# Tuning a minibinder against a reverse transcriptase-like protein

Our target is a reverse transcriptase-like protein from Tissierellia, possibly just one domain of it. The site is a set of strands and adjoining loops, where acidic side chains lie among hydrophobic ones. Our minibinder faces it with two helices.

The target sequence: MIKAYLTWISTPYEGEDMEIRYRIFKDEELIVKESIFEEYTKPALCGLVSMSKLLKELEKHIKDEIVVVINDGALFEMLNGTSRTKKEEVQYLGHKVRKAIDKFYNIRIENISGNHLEIQEWSNILKP

The starting binder: MSLKEQREQAILRYRQARARFWQAVADREAGEPNGDENVARARRELKARFDEVRRLTRLLKAQQ

No experiment stands behind these structures or binding outcomes; all are predictions. We make each mutant from the reference, the best design so far, and compare the two.

## 1. Y14→T/R15→L/R18→M

Predicted binding by Y14→T/R15→L/R18→M trails far behind the reference. In the binder's first helix, Y14 hydrogen-bonds to target D17 and leans on F37, while R15 and R18 form salt bridges with target E19. The mutant gives up the ring and both charges, and cannot be placed reliably. We can't apportion the blame.

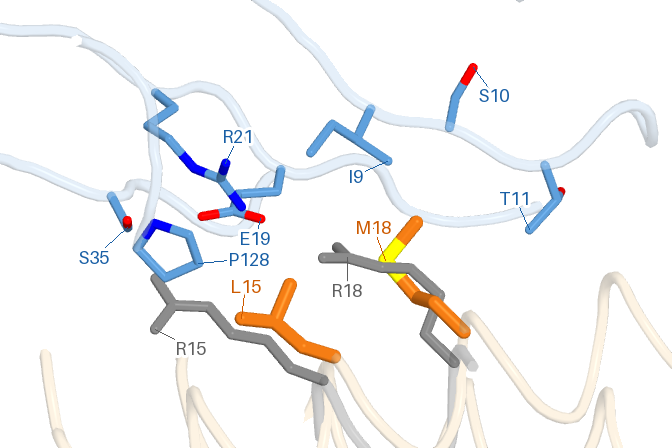
R15→L and R18→M near target I9, E19 and R21, with old side chains gray, new ones orange and target residues blue. Throughout, dashed lines are the polar contacts of just the one model drawn; the text counts only contacts that most of the models share.

## 2. W22→F

The predicted consequence of W22→F is strengthened binding. In the first helix, tryptophan rests against target T11 and P12. Phenylalanine keeps those contacts and also reaches I9, so the smaller ring may fit this patch better. This mutant becomes our reference.

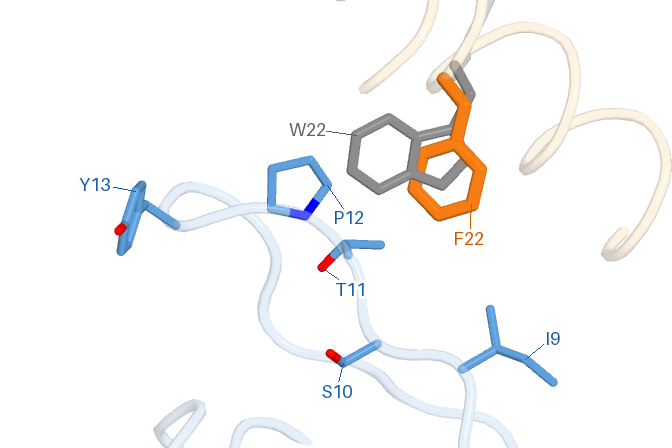
W22→F beside target I9, T11 and P12.

## 3. R15→W

Relative to the reference, R15→W greatly weakens the modelled association. Arginine pairs with target E19, hydrogen-bonds to S35 and touches P128, despite the like charge of target R21 nearby. Tryptophan manages only a hydrogen bond to E19. The binder shifts, and its Y14 loses target D17, suggesting that the arginine helps position the helix.

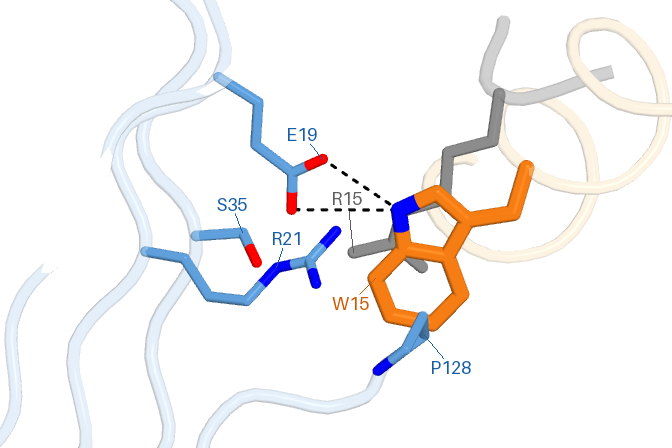
R15→W among target E19, R21, S35 and P128.

## 4. D51→Q

Once D51→Q is made, the binder is expected to grip about as tightly as the reference. This second-helix aspartate has no lasting target contact, whereas glutamine hydrogen-bonds to target E39. An exposed hydrogen bond competes with water, which may be why it brings no clear gain. We keep the reference.

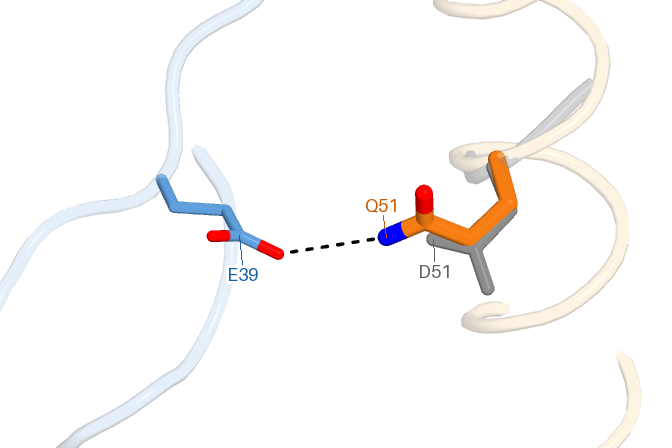
D51→Q beside target E39.

## 5. R54→L

For R54→L, predicted binding deteriorates sharply. In the second helix, arginine lies against target F37. The binder now shifts, and leucine meets target I9 instead. Leucine is a chemically reasonable partner for an aromatic ring, so the contacts don't tell us why the binder moves.

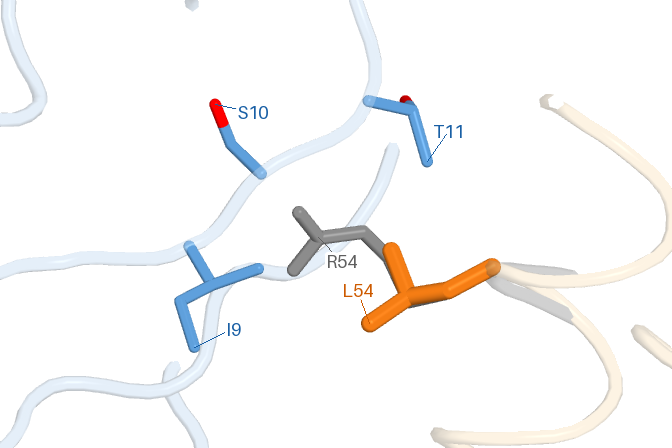
R54→L near target I9, S10 and T11, with the old binder laid onto the new pose.

## 6. R43→L

For R43→L, computed affinity falls far below the reference. This second-helix arginine only grazes target E14, G15 and E16, yet the mutant has no dependable placement. Such light contact hardly explains the loss, though leucine may be a poor neighbour for an acidic edge.

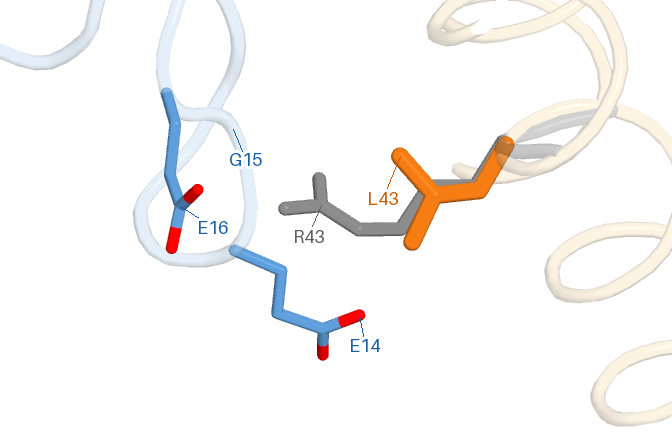
R43→L near target E14, G15 and E16, with the mutant laid onto the earlier pose.

## 7. R15→E

Predicted binding by R15→E lags far behind the reference. Reversing the charge makes a salt bridge with target R21, but sets acid beside acid at E19 and loses the hydrogen bond to S35. New contacts elsewhere, including binder K47 pairing with target E39, don't compensate. E19 appears to be the more valuable partner.

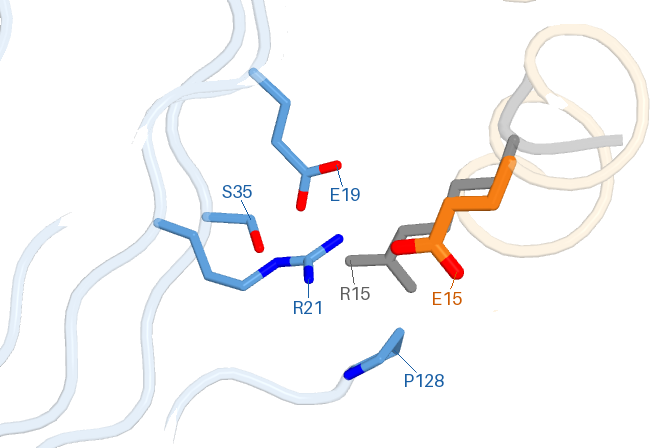
R15→E among target E19, R21, S35 and P128.

## 8. R15→W/R43→H/K47→R

The computed consequence of R15→W/R43→H/K47→R is greatly weakened binding, with no trustworthy arrangement of the complex. In the reference, binder R43 is peripheral and K47 makes no steady contact. R15→W is very costly alone and could account for this result, so we learn little about its companions.

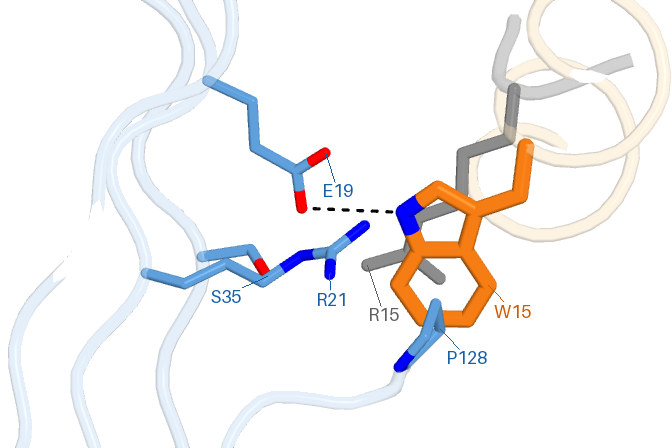
R15→W near target E19, R21, S35 and P128.

## 9. F22→Y

Relative to the reference, F22→Y weakens the predicted association. The added hydroxyl comes with a hydrogen bond to the backbone of target S10, and the ring still touches T11 and P12, but contact with I9 disappears. Like tryptophan, tyrosine is larger and more polar than phenylalanine, and seems to fit less well.

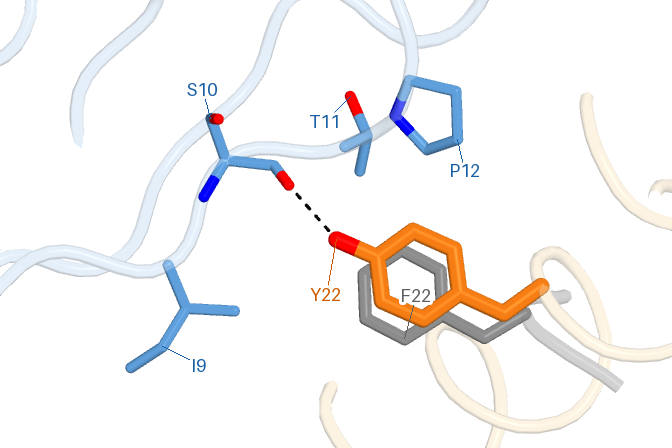
F22→Y beside target I9, S10, T11 and P12.

## 10. R18→Y/F21→E/R43→D

With R18→Y/F21→E/R43→D, we expect a far looser grip than the reference has. Binder R18 can no longer form its salt bridge with target E19, and binder F21, which covers target T11 and P12, becomes an acid. Adding negative charge opposite an acidic site plausibly hurts, but the placement is uncertain and the effects are inseparable.

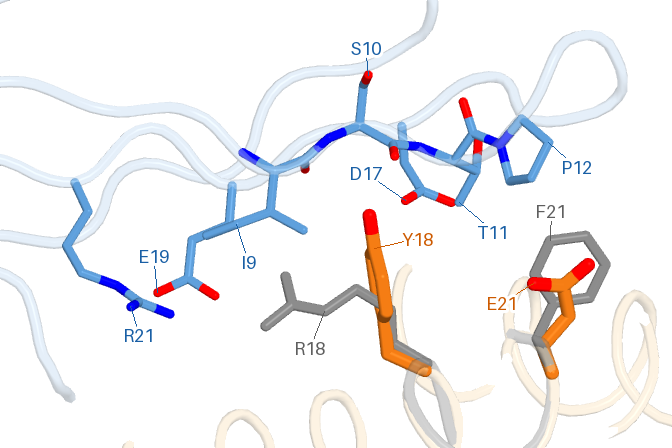
R18→Y and F21→E near target I9, T11, P12 and E19, with the mutant laid onto the earlier pose.

## 11. R7→Y/Y14→V/R54→F

For R7→Y/Y14→V/R54→F, modelled binding deteriorates severely. All three binder positions border target F37, although R7 only brushes it. Valine cannot supply Y14's hydrogen bond to target D17, and the new rings might crowd the area. Without a credible model of the complex, those remain guesses.

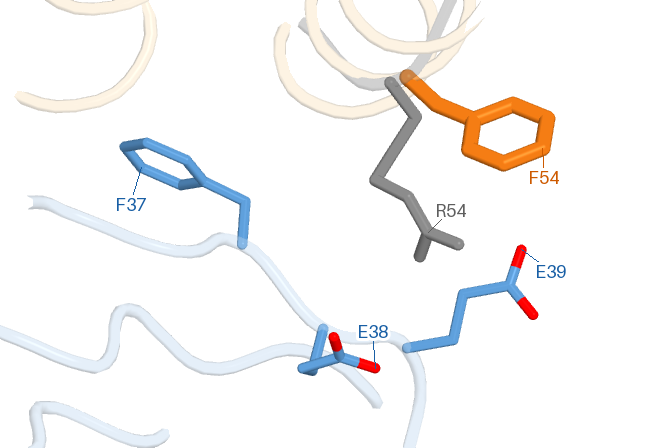
R54→F near target F37, E38 and E39, with the mutant laid onto the earlier pose.

## 12. R18→Q/F21→Y/F50→Y

For R18→Q/F21→Y/F50→Y, predicted affinity falls steeply, and no convincing placement emerges. The substitutions look mild, but glutamine removes a charge facing target E19, and both rings gain hydroxyls. Binder F50, in the second helix, sits against target D17, F37, E38 and E39, where room may be limited. Any of the three could be responsible.

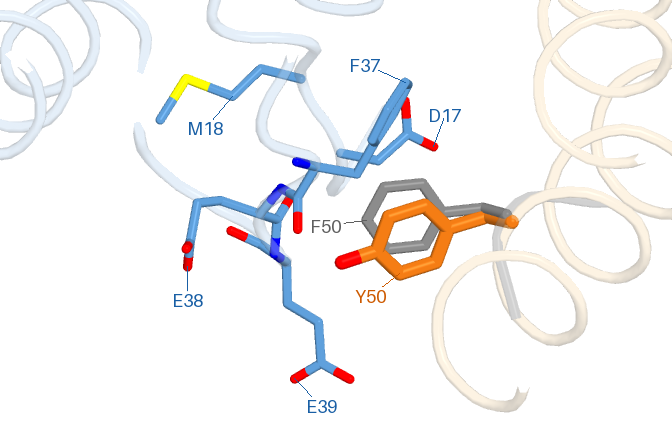
F50→Y near target D17, F37, E38 and E39, with the mutant laid onto the earlier pose.

## 13. R15→L

Computed binding by R15→L falls well short of the reference, a large loss that leaves the binder's position unresolved. Leucine offers neither a charge for target E19 nor a hydrogen bond for S35. Taken with tryptophan and glutamate, this suggests that the position needs arginine's combination of reach, positive charge and hydrogen bonding.

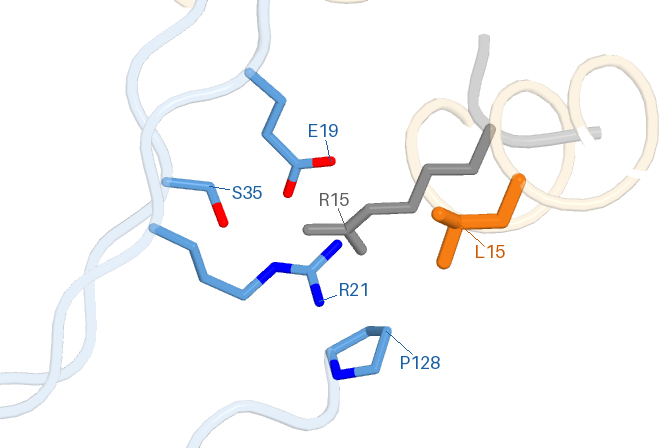
R15→L near target E19, R21, S35 and P128.

## 14. F21→M/R43→A/R54→H

The expected consequence of F21→M/R43→A/R54→H is much weaker binding. A flexible chain replaces the ring over target T11 and P12, alanine shortens the side chain near E16, and histidine replaces the arginine against F37. The modelled complex is too uncertain to show which change matters.

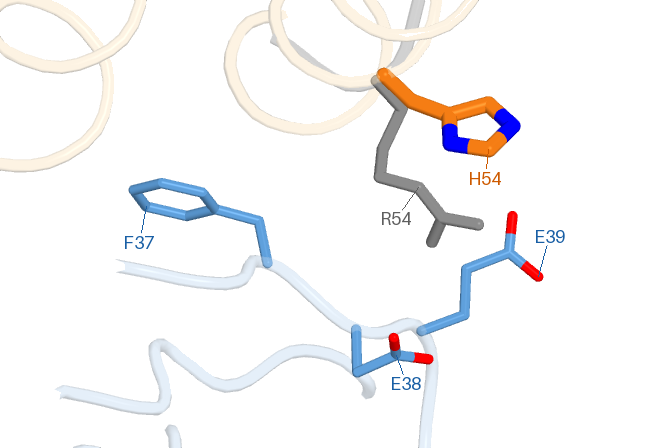
R54→H near target F37, E38 and E39, with the mutant laid onto the earlier pose.

## 15. F50→R

Relative to the reference, F50→R drastically weakens the predicted association. Yet arginine keeps phenylalanine's neighbours, adds a salt bridge with target D17 and hydrogen-bonds to the backbone of E16. The contacts alone don't explain the loss. Perhaps burying a charge costs too much, or target F37 needs a flat, nonpolar partner here.

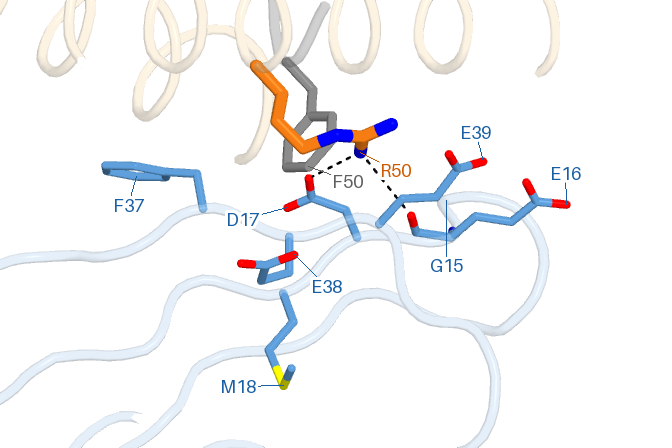
F50→R among target E16, D17, F37, E38 and E39.

## 16. R15→F/F21→W/F50→L

Once R15→F/F21→W/F50→L is made, the binder is predicted to grip far more loosely, with no well-defined position. It forfeits R15's polar links to target E19 and S35, enlarges the ring over P12 and removes the ring against F37. Losing R15 may be enough, though we can't separate the three.

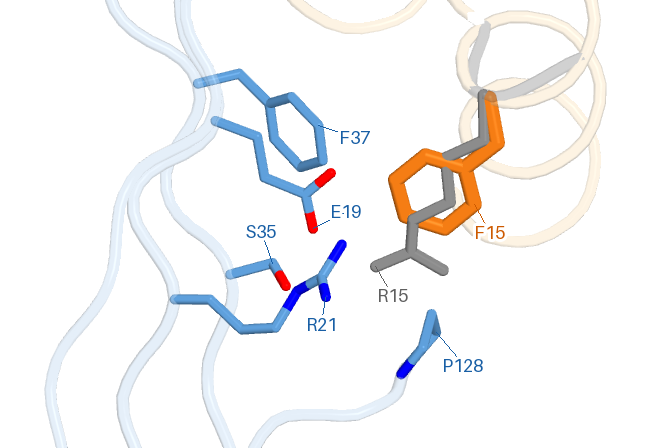
R15→F near target E19, R21, S35 and P128, with the mutant laid onto the earlier pose.

## 17. R43→H/D51→Q/R54→L

For R43→H/D51→Q/R54→L, predicted binding improves. Where arginine made only glancing contact, H43 rests against target Y13 and hydrogen-bonds to E16. Q51 hydrogen-bonds to target E39, and L54 keeps its position's contact with F37 while adding E39. Binder K47 also reaches target E16, while F50 lets go of E39.

Recall that D51→Q alone makes little difference and R54→L alone is very harmful. The new contacts may steady the second helix enough for leucine to fit, but we never see R43→H alone, so the credit belongs to the combination. We carry all three forward.

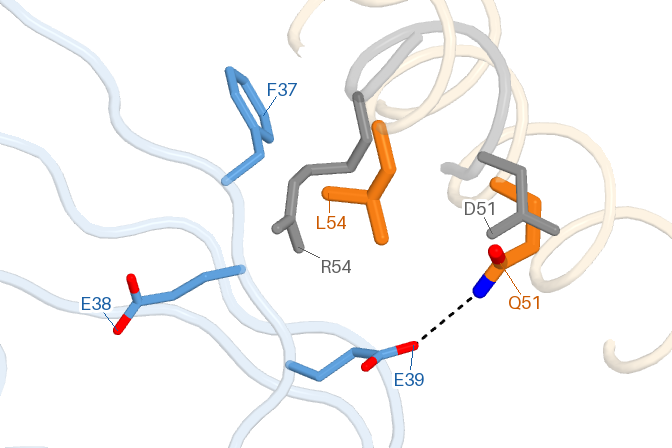
R54→L and D51→Q beside target F37, E38 and E39.

## What this target wants

Our best design carries W22→F/R43→H/D51→Q/R54→L. It is predicted to bind far better than the start, with a confidently modelled interface.

The final binder: MSLKEQREQAILRYRQARARFFQAVADREAGEPNGDENVARAHRELKARFQEVLRLTRLLKAQQ

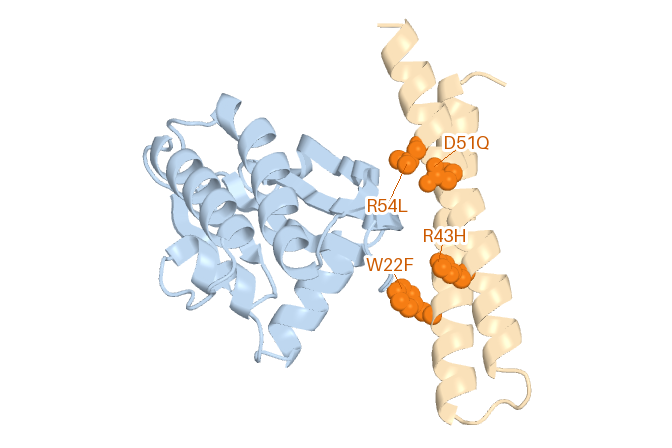
The final complex, with the target pale blue, the binder pale orange and side chains that differ from the start as orange spheres.

On the first helix, the predictions favor arginine at 15, facing target E19 and S35, and phenylalanine at 22, by target T11. They also support keeping binder Y14 at target D17, R18 at E19 and F21 on the T11–Y13 loop, though these are changed only in combinations.

On the second helix, they favor phenylalanine at 50, which joins binder I11, Y14, V53 and L54 around target F37. Histidine at 43 and glutamine at 51 offer hydrogen bonds to the target's flanking acids, E16 and E39, and are favored as a set with L54.

The predictions argue against replacing R15, putting a larger or more polar ring at 22, placing arginine at 50, or introducing leucine alone at 43 or 54. An extra hydrogen bond or salt bridge is no guarantee of better predicted binding, and each substitution has to be judged alongside its neighbours.